The binder covers a surface of its target, an EthD domain-containing protein from an Actinomycetes bacterium, where helices lie beside strands and hydrophobic side chains mingle with charged ones. All structures and outcomes here are computed from models, not measured.

Target sequence: MTVKVHIWLRRKEGISPEDFREYWVNTHAPISRDGYEHLKGYDIHLVTKVPRDAEAPYDGLAVLTWEDRDGFGADMQSEVAKQGTDDLANFTSASGLLFVEEIPVK

Starting binder, an 82-residue minibinder: MSLKLRLTINRLEELEKDVKDPEIKRDIKEVIKEAKKENLREAIRLIEEVEKKAVGKGYTIVGIYLAIYDYDLKYVLEEAEN

Binder helices 1 and 4 make the contacts. Each edit is made to the best binder so far, called the current lead.

## Trial 1: Glu78Arg

Glu78, on binder helix 4, forms a salt bridge with target Arg69. Is Glu78Arg predicted to bind at least as well as the starting design?

No, it falls far short, and the starting design remains the current lead. The model cannot place this variant on the target with confidence. Replacing an attraction with two facing positive charges is the likely cause.

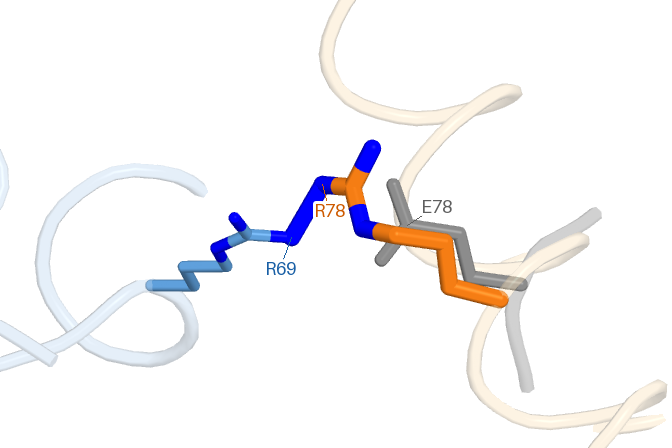
Glu78Arg with target Arg69, showing the old side chain in gray, the new one in orange and the target in blue. Here and below, any dashes link polar atoms that lie close in one sampled model; the discussion ignores those that don't recur across predictions.

## Trial 2: Thr60Ser

Thr60, on binder helix 4, rests against target Ala94. Does Thr60Ser weaken predicted binding?

No, it strengthens it, and the variant becomes the current lead. Serine keeps the Ala94 contact and also meets target Ser95, hydrogen bonding to its backbone. Shedding a methyl group may let the hydroxyl settle against the strand.

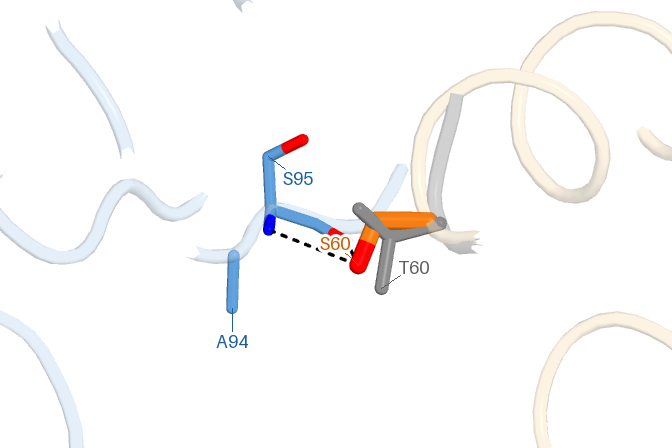
Thr60Ser with target Ala94 and Ser95.

## Trial 3: Asp18Glu

Asp18, on binder helix 1, pairs with target Lys82. Is the prediction for Asp18Glu tighter, looser or the same?

About the same, so the current lead stays. Glutamate keeps the salt bridge, though its longer reach brings it near the like charge of target Asp86.

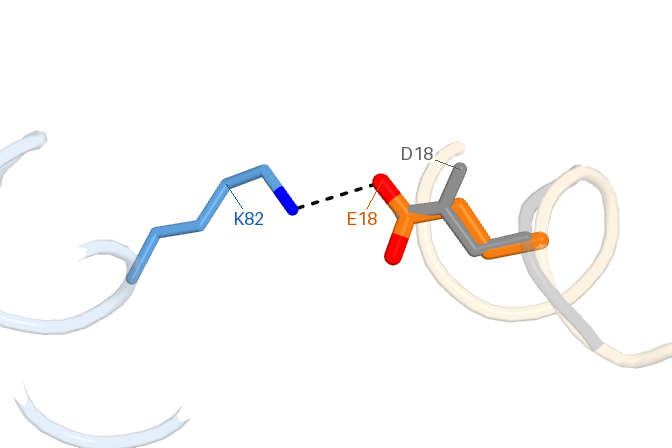
Asp18Glu with target Lys82.

## Trial 4: Arg41Lys

Arg41, on binder helix 3, has no lasting contact with the target. Does Arg41Lys measure up to the current lead in the model?

Yes, it roughly matches it, without replacing it. Lysine keeps the charge and likewise stays clear of the interface.

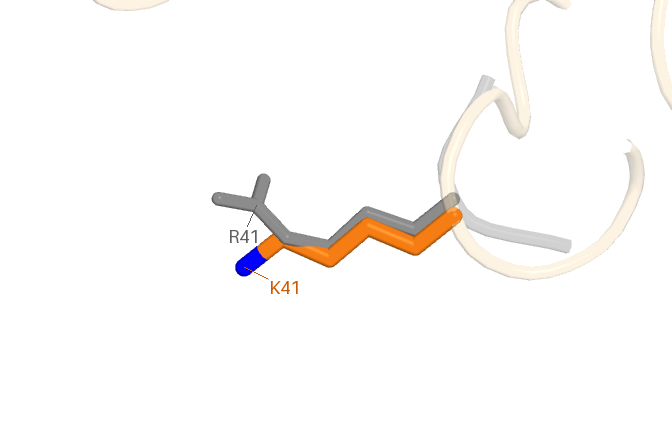
Arg41Lys, with no target residue near enough to draw.

## Trial 5: Asp72Leu

Asp72, on binder helix 4, hydrogen bonds to target Gln77. Is Asp72Leu expected to weaken binding?

No, it strengthens it, and the current lead now carries Thr60Ser/Asp72Leu. Leucine nestles against target Phe72 and Gln77. Elsewhere, binder Lys4 gains a backbone hydrogen bond with Gln77, while binder Ile64 leaves target Thr85. A hydrocarbon probably suits the aromatic neighbor better than a carboxylate, which is costly to shield from water.

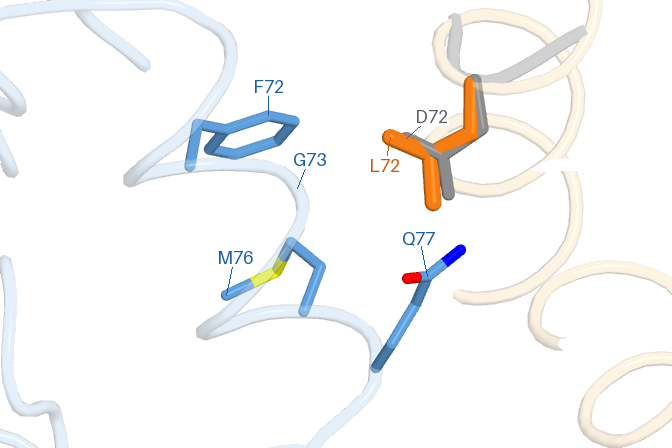
Asp72Leu with target Phe72, Gly73, Met76 and Gln77.

## Trial 6: Ser60Arg

Binder Ser60 touches target Ala94 and bonds to the Ser95 backbone. What is the computed verdict on Ser60Arg?

Looser, so serine stays. Arginine hydrogen bonds to target Thr92, Ser93 and Ser95, while binder Ile61 loses target Ala89. The added bonds do not explain the decline, but confining a long, charged side chain may cost more than they return.

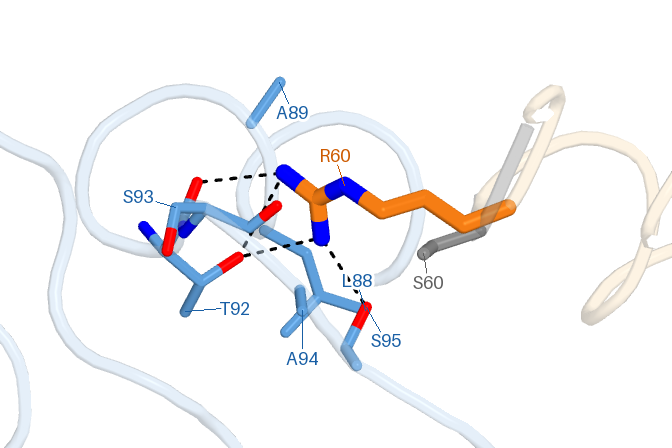
Ser60Arg with target Thr92, Ser93, Ala94 and Ser95.

## Trial 7: Glu78Asp

Binder Glu78 still pairs with target Arg69. Is Glu78Asp predicted to be at least as good as the current lead?

Yes, about equal, and it is not adopted. The shorter acid keeps the salt bridge, although binder Tyr71 trades its Arg69 hydrogen bond for packing. Charge appears to matter more than length here.

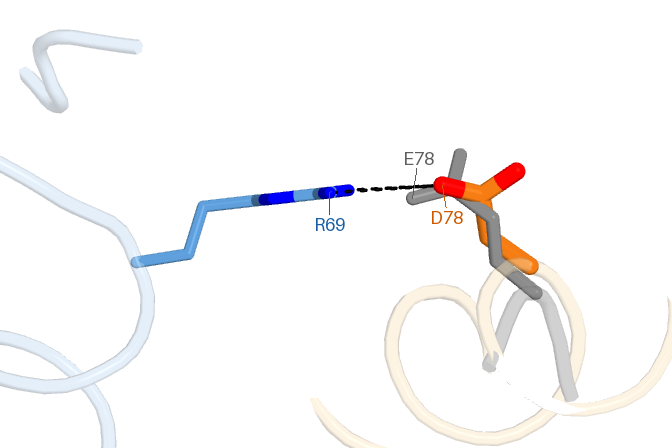
Glu78Asp with target Arg69.

## Trial 8: Leu7Arg

Leu7, on binder helix 1, leans on target Gln77. Does Leu7Arg weaken binding in the model?

No, binding looks unaffected, and leucine stays. Arginine lies against Gln77 too, perhaps using its hydrocarbon stem much as leucine does.

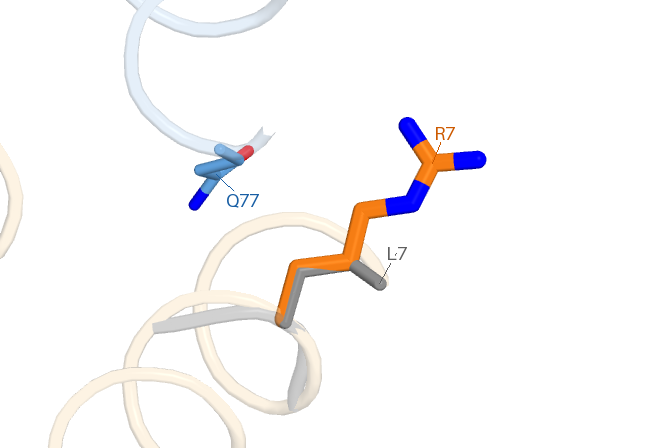
Leu7Arg with target Gln77.

## Trial 9: Ser60Phe

Binder Ser60 sits against target Ala94 and Ser95, bonded to the latter's backbone. Does Ser60Phe come out tighter, looser or the same in the prediction?

About the same, so serine stays. The ring touches Ala94 but gives up Ser95, and binder Ile64 regains target Thr85. Nonpolar contact may offset the lost hydrogen bond, and bulk alone evidently does not account for arginine's result.

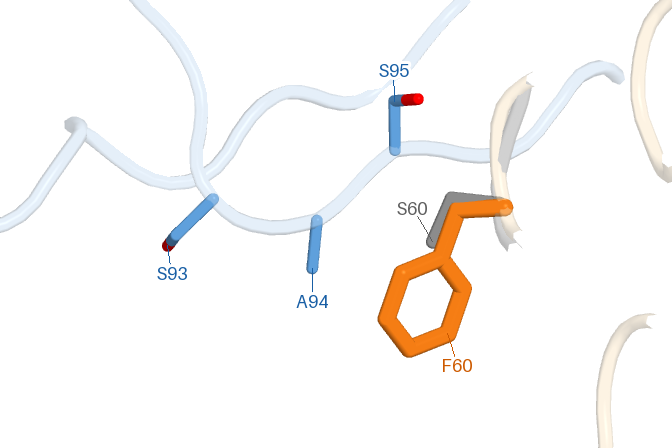
Ser60Phe with target Ser93, Ala94 and Ser95.

## Trial 10: Asp18Glu

Binder Asp18 retains its salt bridge to target Lys82. With Leu72 now in place, does Asp18Glu reach the current lead's predicted standard?

Yes, it matches it, and again is not kept. As before, glutamate pairs with Lys82 and approaches target Asp86, so the extra length seems to buy nothing.

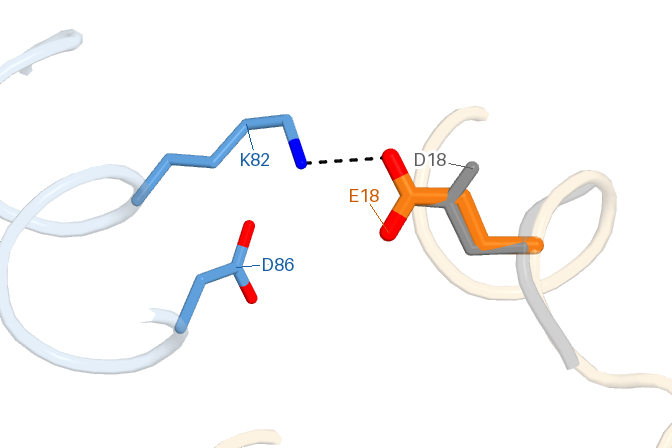
Asp18Glu with target Lys82 and Asp86.

## Trial 11: Lys17Glu

Lys17, on binder helix 1, makes no consistent target contact. Is Lys17Glu predicted to loosen binding?

No, binding looks unchanged, and the current lead stands. Glutamate finds no partner either, which probably makes the charge reversal harmless.

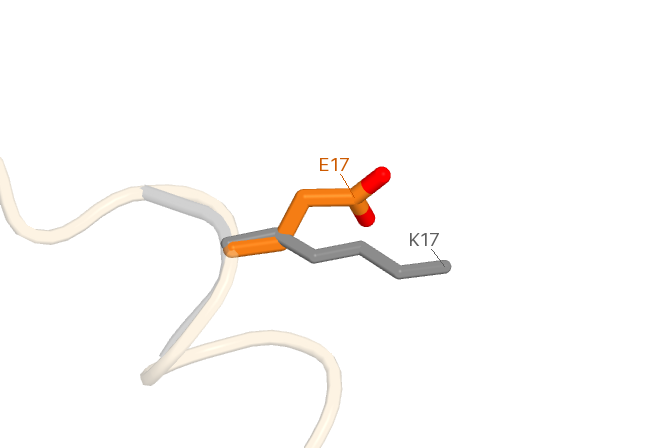
Lys17Glu, with no target residue near enough to draw.

## Trial 12: Tyr65Lys

Tyr65, on binder helix 4, lies along target Lys82 and Thr85, hydrogen bonding to Asp86 and the Lys82 backbone. What is the modelled verdict on Tyr65Lys?

About the same, so tyrosine stays. Lysine keeps the Thr85 contact and forms a salt bridge with Asp86, but sits near positive Lys82. Gains and losses may cancel.

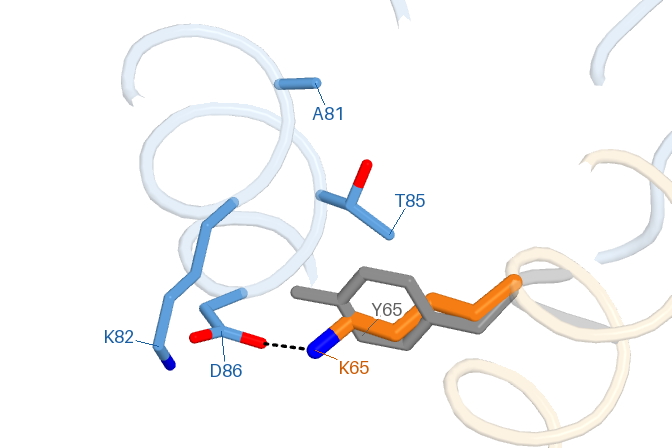
Tyr65Lys with target Lys82, Thr85 and Asp86.

## Trial 13: Glu14Lys

Glu14, on binder helix 1, touches target Lys82 and lies near the like charge of target Glu79. Is Glu14Lys expected to do at least as well as the current lead?

Yes, but only about as well, so it is set aside. Lysine gains a salt bridge with target Glu79 and loses Lys82. Surrounding water may blunt the value of the new pair.

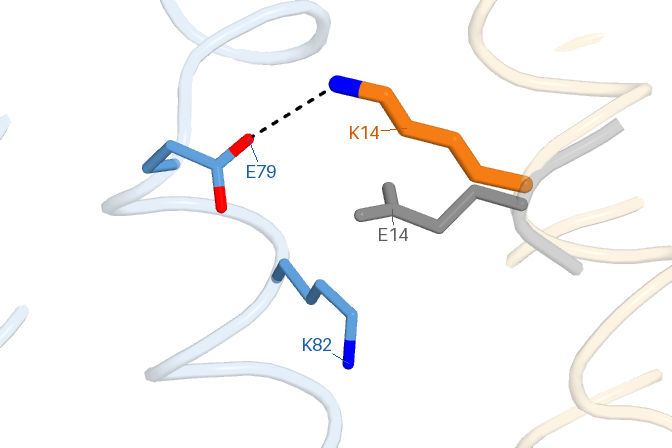
Glu14Lys with target Glu79 and Lys82.

## Trial 14: Asp18Gln

Binder Asp18 offers its negative charge to target Lys82. Does Asp18Gln weaken computed binding?

No, binding looks unaffected, and aspartate stays. The neutral amide hydrogen bonds to both Lys82 and target Asp86, suggesting that a polar side chain suffices here.

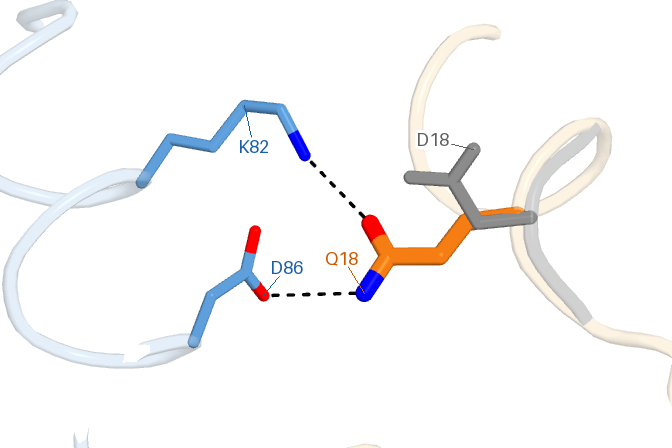
Asp18Gln with target Lys82 and Asp86.

## Trial 15: Ile64Ala

Ile64, on binder helix 4, presses against the target strand at Ser95, Gly96 and Leu97. Is Ile64Ala predicted to be tighter, looser or the same?

Far looser, so isoleucine stays. Alanine only grazes target Thr85 and Leu97, and binder Ile61 loses target Ala89. A lone methyl group probably leaves a gap where isoleucine fits snugly.

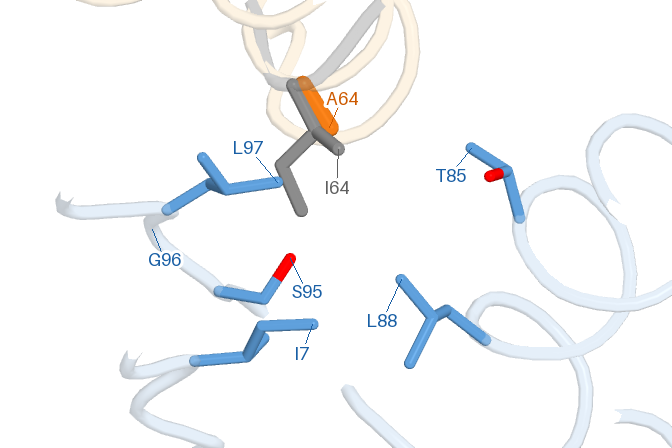
Ile64Ala with target Thr85, Ser95, Gly96 and Leu97.

## Trial 16: Leu7Met

Binder Leu7 rests on target Gln77. Does Leu7Met keep pace with the current lead in the model?

Yes, it roughly matches it, and is not carried forward. Methionine, similarly sized and nonpolar, preserves the contact.

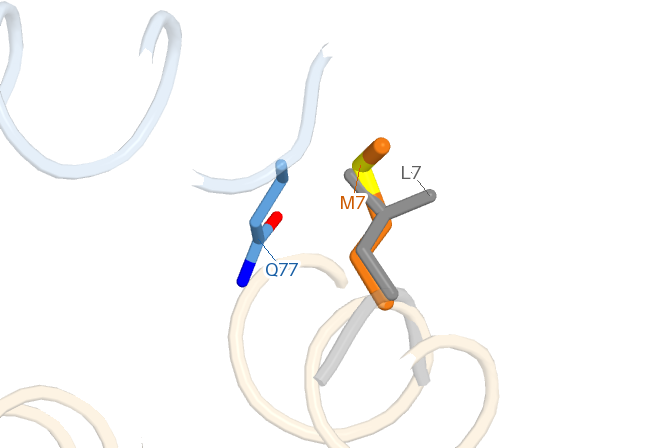
Leu7Met with target Gln77.

## Trial 17: Ile64Asp

Binder Ile64 covers target Ser95, Gly96 and Leu97. Is Ile64Asp expected to weaken binding?

Yes, greatly, and the current lead stands. Aspartate hydrogen bonds to Ser95 and the Leu97 backbone, but the hydrophobic packing is gone. Those bonds probably cannot repay both that loss and the burial of a charge.

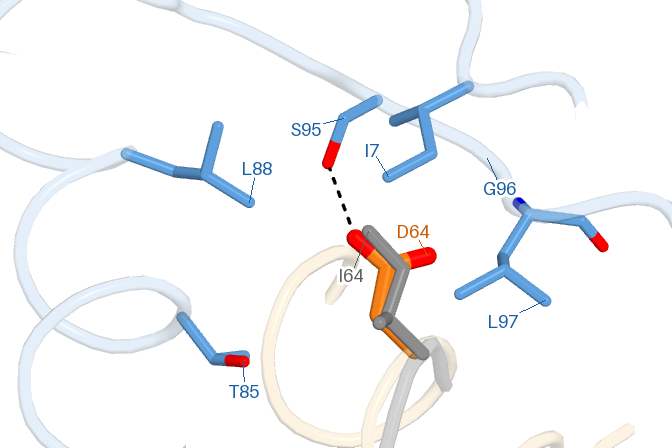
Ile64Asp with target Ser95, Gly96 and Leu97.

## Trial 18: Tyr75Gln

Tyr75, on binder helix 4, lies against target Arg69 and Asp70 and hydrogen bonds to Asp70. What is the predicted verdict on Tyr75Gln?

Looser, so tyrosine stays. Glutamine keeps the hydrogen bond and the Arg69 contact, but packing with Asp70 disappears, and binder Leu72 loses target Phe72. The ring's broad surface seems to contribute beyond its hydroxyl.

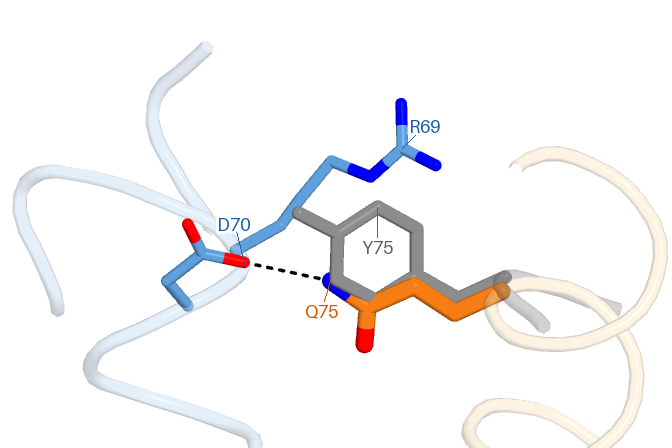
Tyr75Gln with target Arg69 and Asp70.

## Trial 19: Leu7Asn

Binder Leu7 sits against target Gln77. Is Leu7Asn predicted to be at least as good as the current lead?

Yes, about equal, and leucine stays. Asparagine only brushes Gln77, suggesting that this contact contributes little.

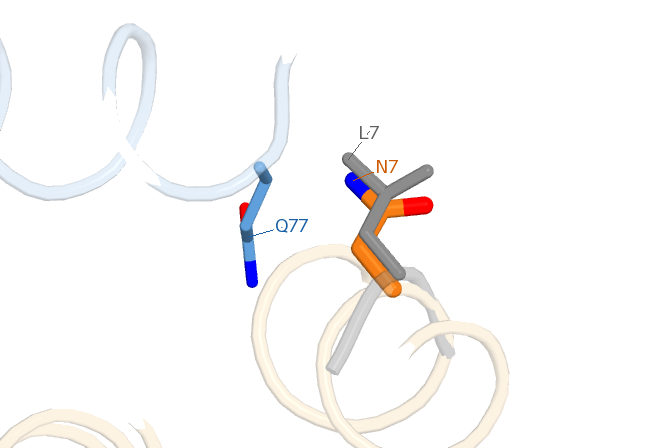
Leu7Asn with target Gln77.

## What the target wants

The best design carries Thr60Ser/Asp72Leu. It is predicted to bind far better than the starting design, with a confidently modelled interface.

Final binder: MSLKLRLTINRLEELEKDVKDPEIKRDIKEVIKEAKKENLREAIRLIEEVEKKAVGKGYSIVGIYLAIYDYLLKYVLEEAEN

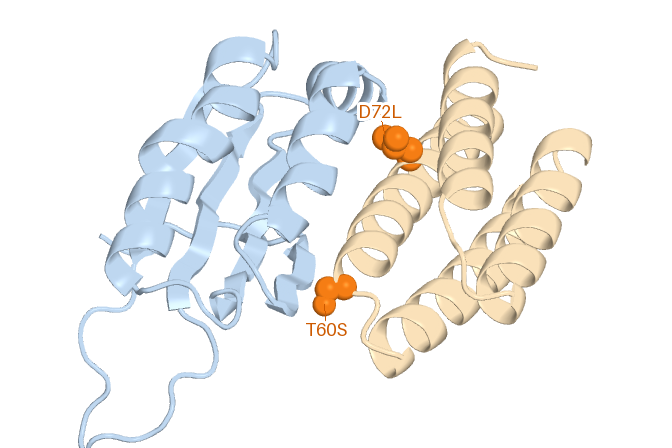
The final complex, with the target pale blue, the binder pale orange and the changed side chains as orange spheres.

The predictions favor an interface carried by binder helix 4. They call for a sizable hydrophobic side chain at position 64 over target Ser95 to Leu97, leucine at 72 beside target Phe72, tyrosine at 75 against target Arg69 and Asp70, and either acid at 78 facing Arg69. At binder position 60, serine is preferred to threonine or arginine, while phenylalanine does about as well. Binder Ile61, Ile68 and Tyr71 also pack against the target, but no trial tests them.

Binder positions 7, 14, 18 and 65 tolerate the substitutions tried, as do 17 and 41 away from the interface. The predictions argue against a positive charge at 78, a tiny or acidic residue at 64, aspartate at 72 and glutamine in place of the ring at 75. They also caution against counting on new hydrogen bonds or salt bridges, especially at the expense of close hydrophobic packing.